# Designing an antibody Fv against a Clostridiaceae AIG2 family protein

The binder covers a surface of this AIG2 family protein where strands expose hydrophobic side chains, bordered by the N-terminus and by charged loops.

Target sequence: MTECIFVYGSLMDGFFNYDKYLKGKVLTSKKVKTTGKLFHMKKEGYPALLKGDDVVYGELITIKDFENNLKAMDAMEGFLGENNPDNEYNRMLIDVQLLDTDKLNNSSSIHHETIKAYAYMYNYNETKVNKDNLVYIKHGDWRKYMNT

Starting design: VH: DVQLQESGPSLVKPSQTLSLTCSVTGDSIIGKLGSWIRKFPGNRLEYMGYVLTSVIIDYNPSLKSRISITRDTSKNQYYLDLNSVTTEDTATYYCANLLRLYWGQGTLVTVSA VL: DIVLTQSPATLSVTPGNSVSLSCRASQSVDNDLHWYQQKSHESPRLLIKYATTLESGIPSRFSGSGSGTDFTLSINSVETEDFGMYFCQQLKSFPVTFGGGTKLEIK

This is the structural model for those sequences.
Amino acid sequence: MTECIFVYGSLMDGFFNYDKYLKGKVLTSKKVKTTGKLFHMKKEGYPALLKGDDVVYGELITIKDFENNLKAMDAMEGFLGENNPDNEYNRMLIDVQLLDTDKLNNSSSIHHETIKAYAYMYNYNETKVNKDNLVYIKHGDWRKYMNT
Amino acid sequence: DVQLQESGPSLVKPSQTLSLTCSVTGDSIIGKLGSWIRKFPGNRLEYMGYVLTSVIIDYNPSLKSRISITRDTSKNQYYLDLNSVTTEDTATYYCANLLRLYWGQGTLVTVSA
Amino acid sequence: DIVLTQSPATLSVTPGNSVSLSCRASQSVDNDLHWYQQKSHESPRLLIKYATTLESGIPSRFSGSGSGTDFTLSINSVETEDFGMYFCQQLKSFPVTFGGGTKLEIK
Repeated sequence: MTECIFVYGSLMDGFFNYDKYLKGKVLTSKKVKTTGKLFHMKKEGYPALLKGDDVVYGELITIKDFENNLKAMDAMEGFLGENNPDNEYNRMLIDVQLLDTDKLNNSSSIHHETIKAYAYMYNYNETKVNKDNLVYIKHGDWRKYMNT
Repeated sequence: DVQLQESGPSLVKPSQTLSLTCSVTGDSIIGKLGSWIRKFPGNRLEYMGYVLTSVIIDYNPSLKSRISITRDTSKNQYYLDLNSVTTEDTATYYCANLLRLYWGQGTLVTVSA
Repeated sequence: DIVLTQSPATLSVTPGNSVSLSCRASQSVDNDLHWYQQKSHESPRLLIKYATTLESGIPSRFSGSGSGTDFTLSINSVETEDFGMYFCQQLKSFPVTFGGGTKLEIK
């Protein structure tokens, strides 16, 4: 079980679910990337992350009081348990990588380590999702998309 | 059942490097905030730093010029190196999980000529 | 750095009596204040996390209260196994800091 979470949407710093669920509770935060395919859901106003080969940007966080706050996030994301077809998002273990930077703290060399993190992957089902509601975010950056 | 066990020399001479290992059993260190904390004679506790990944590392500013915290995920171990020690570095050294708030058994290191 | 001041430094008590231990922070730590017990030659044992939450397996005679800067650990009806050192710790900001401890000893 990892204590790391990848956030890519409304749970990022500066968005409404950060203030509600994470403010004051984040112990560490770093900008990271993963592979996937990112969409914005127009009616809902928040993103959907699917499997894919694009670069998707987000934040790697660790949170205080992990078990209780993870339960609160599961409830908010509509994760009812593993293999539940009624899940809105599935909590999955994914690989993330730090963004390349020359100014890493206390490091004499830089290795692009793969980090295991939980992420809330959208539970896509063609019968419950209208494709006209999805906006493909080719550049993989929901923060940038929401500022456009 | 997670256990952390510190190991290393119990006696180190001034000016040398103190090197400790924390062996973790019962859980993986991958994705965990591993930390080193020491207790001086007289019961004062000092946070030394944490490691989350090979590049996400924090050090107490009081130690940052002398300290290195690393890990080896294949051995499920954390490491502490403290350079240029003096008798004031005599302490019991603990590894800990900083998020789950659990501690290892501790190892006494004496710095003496 | 956030300074945690514990009082009293030593507290002498007869088993069966109740006690309260104080931890005061130099600035608000919200509820990020944790209490540990440490007996001689043992590792610290988490008692209370996030000011008020009793850790699993800890007897209900232990309780925590407070928020912000003023925190209390209470032990109702002290037992002989309760003697030892008690520390508070904050996790609000880095570096993580600890109180100086309160020694609970038999009267």

Numbering runs sequentially along each chain and follows no antibody scheme. All structures here are predictions, and each outcome is computed from the modelled interface rather than measured.

At the start, heavy-chain L33, L52 and L99 cover the patch around target L27 and T62. Heavy-chain G31, N97 and R100 make polar contacts with target E3, and light-chain D32 forms a salt bridge with target K64.

## Loops across the binding face

Trial 1 combines heavy-chain Y50P, S54G and Y59R, and ranks far lower than the starting design. Beforehand, Y50 rests against target T28, S54 hydrogen-bonds to target E113, and Y59 has no steady contact. The variant cannot be placed reliably on the target. Proline restricts a backbone and glycine loosens it, so CDR-H2 may lose its shape.

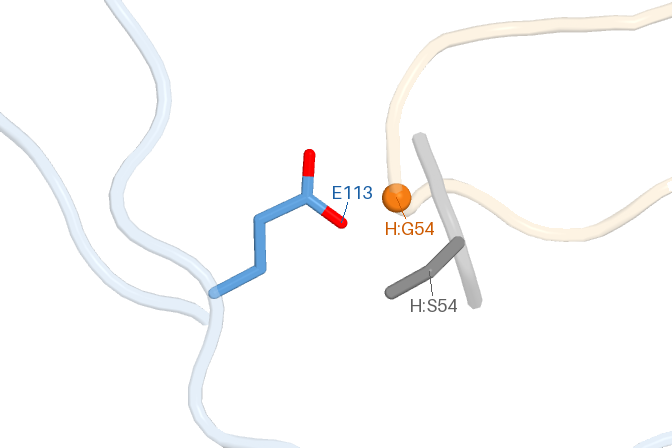
Heavy-chain S54G near target E113, laid onto the earlier pose, with the old residue gray, the new one orange and the target blue. Dashes in these pictures mark polar contacts in a single prediction; only those that persist from model to model count as bonds in the text.

Trial 2, heavy-chain K32S, leaves the rank about the same and is not kept. Lysine hydrogen-bonds to the backbone of target M1 and lies against E3, whereas serine only grazes both. Heavy-chain L33 gains a backbone hydrogen bond to target E3 and loses target T62, so gains and losses may cancel.

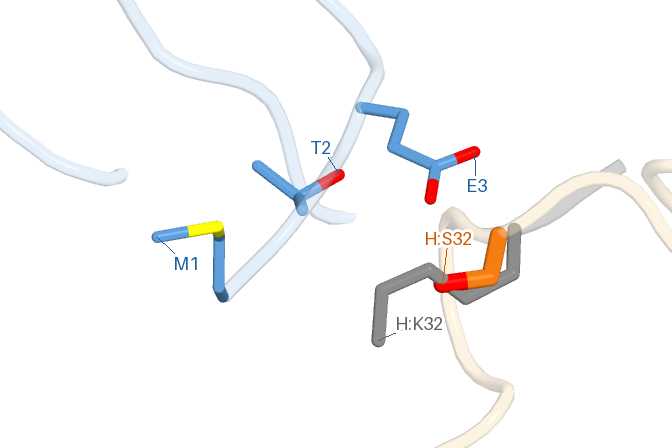
Heavy-chain K32S beside target M1, T2 and E3.

With heavy-chain I57D and L99F plus light-chain F94D, trial 3 ranks far lower. In the starting design, L99 fits against target E3, L27 and T62, F94 also meets target L27, and I57 has no lasting contact. No dependable pose emerges, though extra bulk or charge at a hydrophobic patch is a plausible cause.

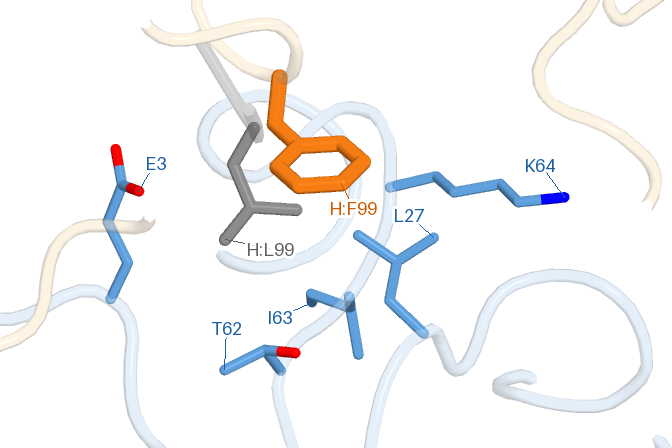
Heavy-chain L99F among target E3, L27, T62, I63 and K64.

Trial 4 makes heavy-chain K32R, L33V and I57F, and also ranks far lower. Valine shortens the side chain that reaches target L27 and T62, while arginine enlarges the one beside target M1 and E3. The new complex is too uncertain to show which swap matters.

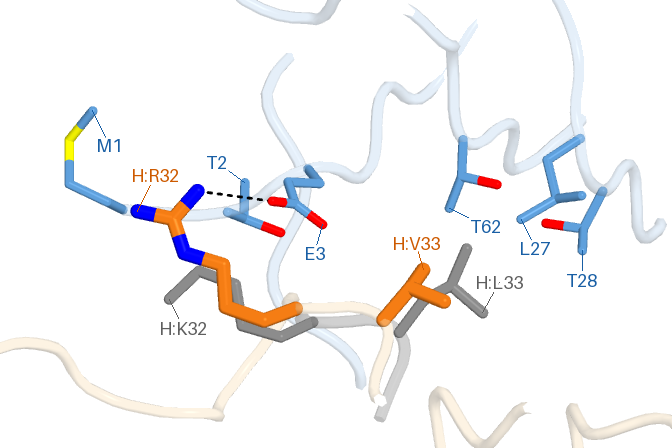
Heavy-chain L33V and K32R with target M1, E3, L27 and T62.

In trial 5, heavy-chain L99H alone ranks far lower. Leucine's fit against target E3, L27 and T62 gives way to an uncertain pose. This site probably prefers an aliphatic side chain to a flat, polar ring.

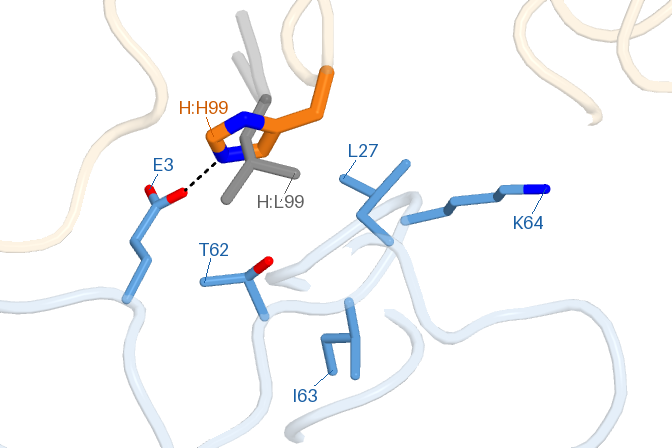
Heavy-chain L99H among target E3, L27, T62, I63 and K64.

Trial 6 joins heavy-chain N97K to light-chain Y50N and F94W, and the design ranks far lower. The original residues contact, respectively, target E3, the K64 and D65 pair, and L27. With no trustworthy model of the variant, the drop cannot be traced to one swap.

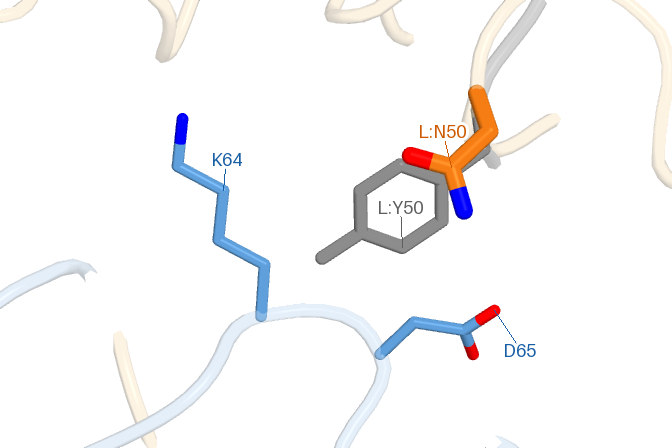
Light-chain Y50N near target K64 and D65, laid onto the earlier pose.

## Position 50 of each chain, and CDR-H1

Trial 7, heavy-chain Y50K, ranks lower. Tyrosine lies against target T28, which lysine hardly reaches. Heavy-chain L33 gains a backbone hydrogen bond to target E3 but loses target L27 and T62. A positive charge may be unwelcome beside this lysine-rich stretch of the target.

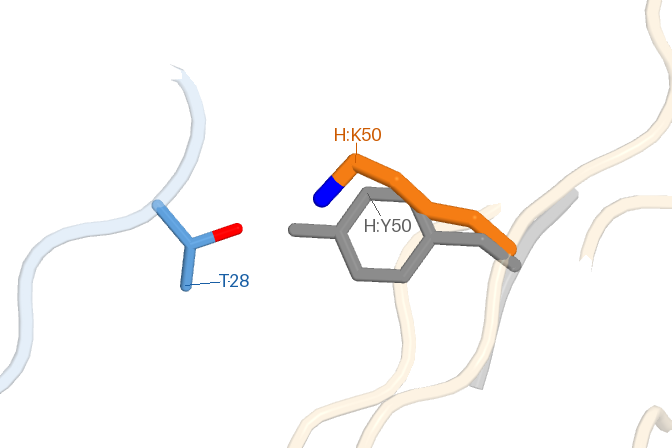
Heavy-chain Y50K beside target T28.

Heavy-chain Y50S with light-chain Y50H and F94Y ranks about level in trial 8, so the starting design stays. Serine loses target T28, histidine keeps only its packing with target D65, and Y94 still meets target L27. New backbone hydrogen bonds to target T2, E3 and K64 may offset these losses and the packing lost by heavy-chain I30 and L33.

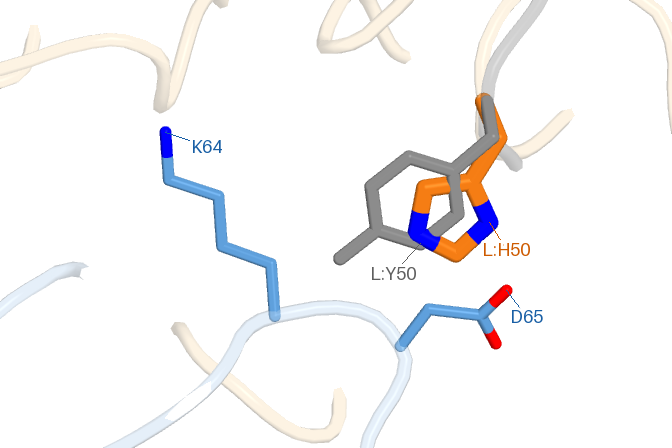
Light-chain Y50H beside target K64 and D65.

Trial 9 combines heavy-chain I30T and K32V with light-chain Y50F, ranks higher, and becomes the best design so far. T30 only brushes target K116, while V32 and F50 keep their packing but lose hydrogen bonds to target M1 and D65. Heavy-chain L33 loses its packing, and heavy-chain R100 its salt bridge to target E67. In return, the backbones of heavy-chain G31, L33 and L99 gain hydrogen bonds to target T2, E3 and D65. A closer backbone fit may explain the gain, which belongs to the swaps as a group.

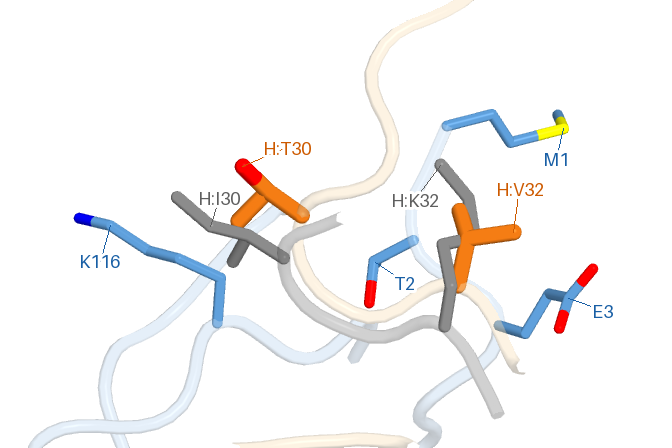
Heavy-chain K32V and I30T with target M1, T2, E3 and K116.

## CDR-H2 beside target E113 and I115

In trial 10, heavy-chain T53V ranks higher and is carried forward. Both side chains lie against target I115, but valine has a methyl in place of the hydroxyl, which likely suits that hydrophobic neighbour. Heavy-chain R100 also gains a hydrogen bond to the backbone of target M1.

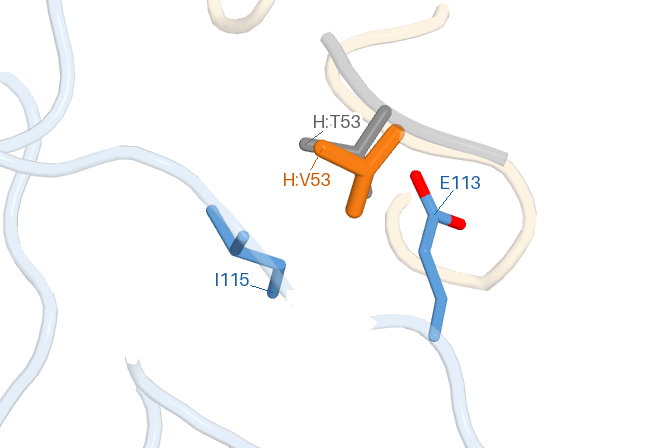
Heavy-chain T53V near target E113 and I115.

Trial 11 makes heavy-chain S54N and ranks lower than the best design so far. Serine hydrogen-bonds to target E113 through both backbone and side chain, whereas asparagine makes only a glancing contact. The longer side chain probably cannot match that geometry.

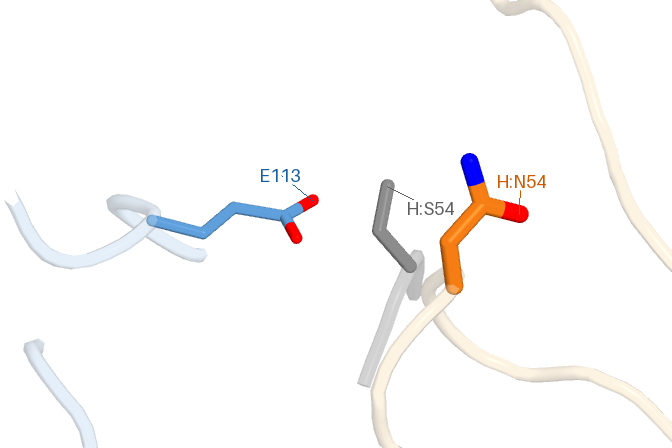
Heavy-chain S54N beside target E113.

## CDR-H3 and the target's N-terminus

Trial 12, heavy-chain L99Q and R100V with light-chain F50Y, ranks lower. Glutamine keeps target L27 and bonds to the target I63 backbone, but loses leucine's other packing and its backbone bonds with target D65 and F66. Valine loses all of arginine's contacts, including the salt bridge to target E3. Tyrosine's restored hydrogen bond to target D65 apparently cannot compensate.

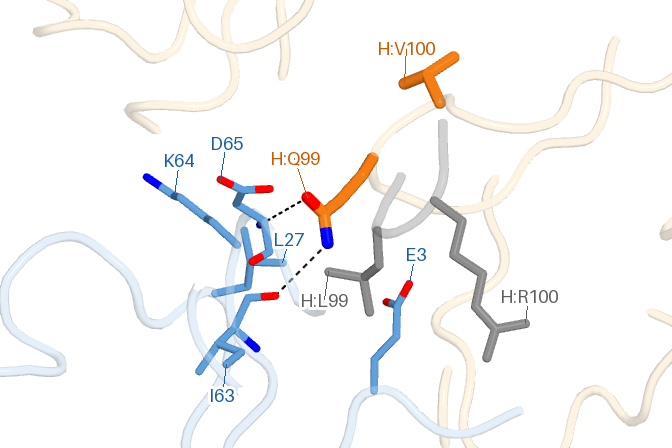
Heavy-chain L99Q and R100V near target E3, L27, I63 and D65, with the old binder laid onto the new pose.

Heavy-chain I29V ranks lower in trial 13. Isoleucine has no steady target contact, and valine only skims target M1. Yet heavy-chain D27, G31 and R100 lose hydrogen bonds to target M1 and T2, although R100 regains target E67. Isoleucine may support the loop from within.

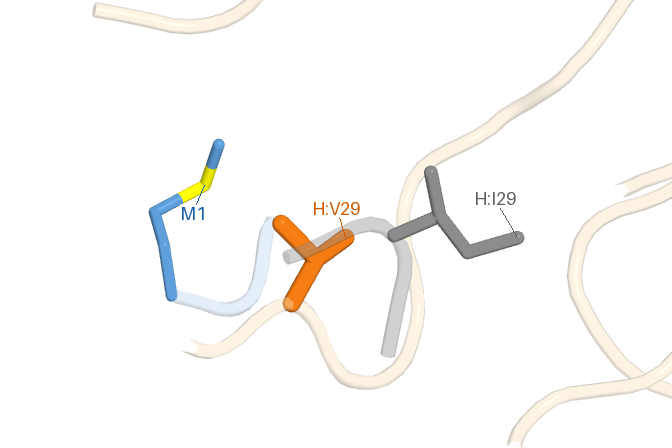
Heavy-chain I29V near target M1.

## The strand at target L27 and T28

With light-chain F94M, trial 14 ranks higher and becomes the best design so far. Phenylalanine sits against target L27, while methionine scarcely meets it. The contacts do not explain the improvement.

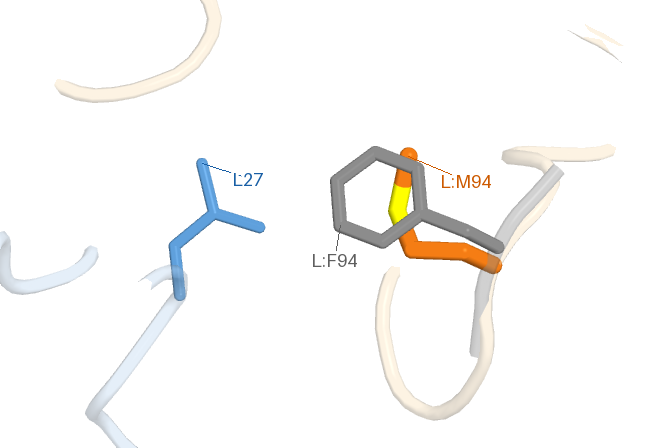
Light-chain F94M beside target L27.

Trial 15, heavy-chain Y50R, ranks far lower. Arginine trades packing against target L27 and T28 for a hydrogen bond to the L27 backbone. Heavy-chain I56 picks up target T28, but heavy-chain L99 loses target T62 and its backbone bonds with target D65 and F66. As with lysine, a long cationic side chain here seems to unsettle other contacts.

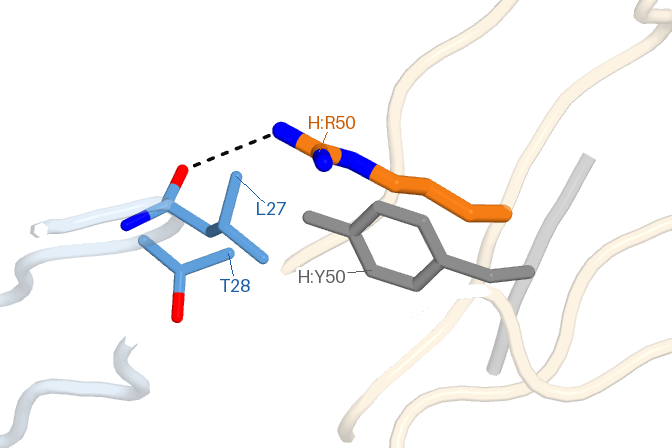
Heavy-chain Y50R beside target L27 and T28.

## Around target E3 and K64

Trial 16 combines heavy-chain G31S and V32S with light-chain F50Y, and ranks lower. S31 keeps glycine's backbone bonds and adds contacts with target T2 and K116. S32 touches target M1 and exchanges packing against target E3 for a hydrogen bond, while Y50 loses target K64. The added polar contacts may not repay the cost of shedding water, but no swap is isolated.

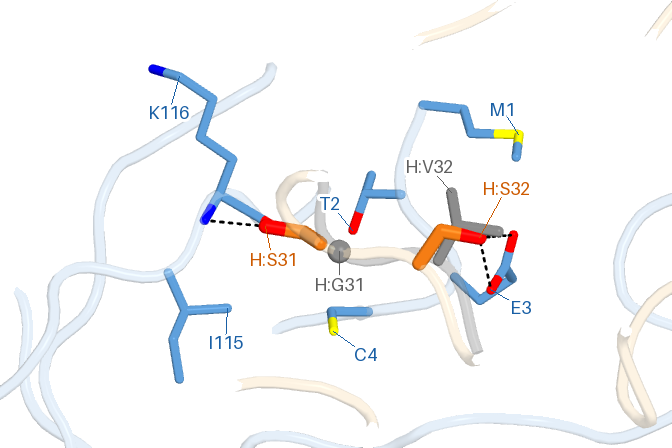
Heavy-chain G31S and V32S with target M1, T2, E3 and K116.

In trial 17, light-chain D32W ranks far lower. Tryptophan lies against target G24, K25 and K64 and bonds to the G24 backbone, but aspartate's salt bridge to target K64 is gone. That charge pair probably matters more than the added surface, though the ring's bulk may also hurt.

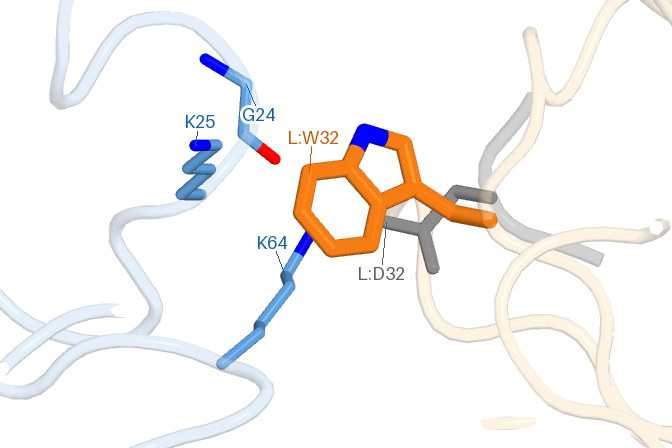
Light-chain D32W with target G24, K25 and K64.

## The whole interface

The best design overall comes from trial 14 and ranks far higher than the start, with a confidently predicted interface. It carries heavy-chain I30T, K32V and T53V, and light-chain Y50F and F94M.

Final design: VH: DVQLQESGPSLVKPSQTLSLTCSVTGDSITGVLGSWIRKFPGNRLEYMGYVLVSVIIDYNPSLKSRISITRDTSKNQYYLDLNSVTTEDTATYYCANLLRLYWGQGTLVTVSA VL: DIVLTQSPATLSVTPGNSVSLSCRASQSVDNDLHWYQQKSHESPRLLIKFATTLESGIPSRFSGSGSGTDFTLSINSVETEDFGMYFCQQLKSMPVTFGGGTKLEIK

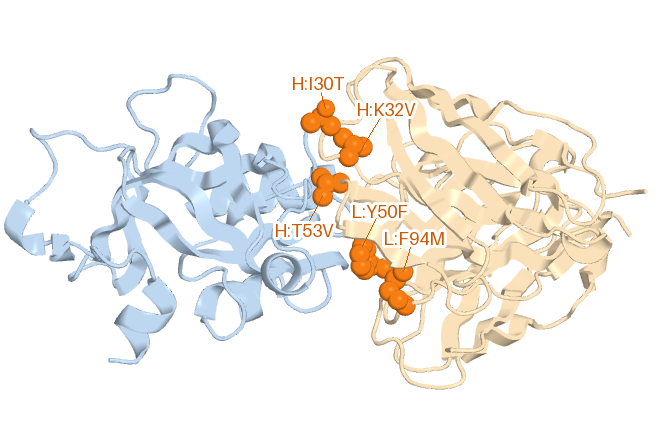
The final complex, with the target pale blue, the binder pale orange and the side chains that differ from the start as orange spheres.

The predictions favor hydrophobic side chains over the target's strands: heavy-chain L99 at target L27 and T62, heavy-chain L52 at target C4 and T62, and heavy-chain V53 at target I115. Heavy-chain V55 and I56 cover target L98, although they, like L52, are never varied.

Around that core, the favored design pairs charges: heavy-chain R100 with target E3, heavy-chain R71 with target E113, and light-chain D32 and K49 with target K64 and D65. It also keeps the backbone hydrogen bonds of heavy-chain G31, L33, S54 and L99, with a small serine preferred at position 54. Nonpolar heavy-chain V32 and light-chain F50 are supported only as part of a group.

The predictions disfavor lysine or arginine at heavy-chain 50, histidine and possibly other rings or polar groups at heavy-chain 99, shortening heavy-chain I29, and replacing light-chain D32 with a bulky neutral ring. On this surface, they favor swaps that preserve the backbone fit over swaps that simply add contacts.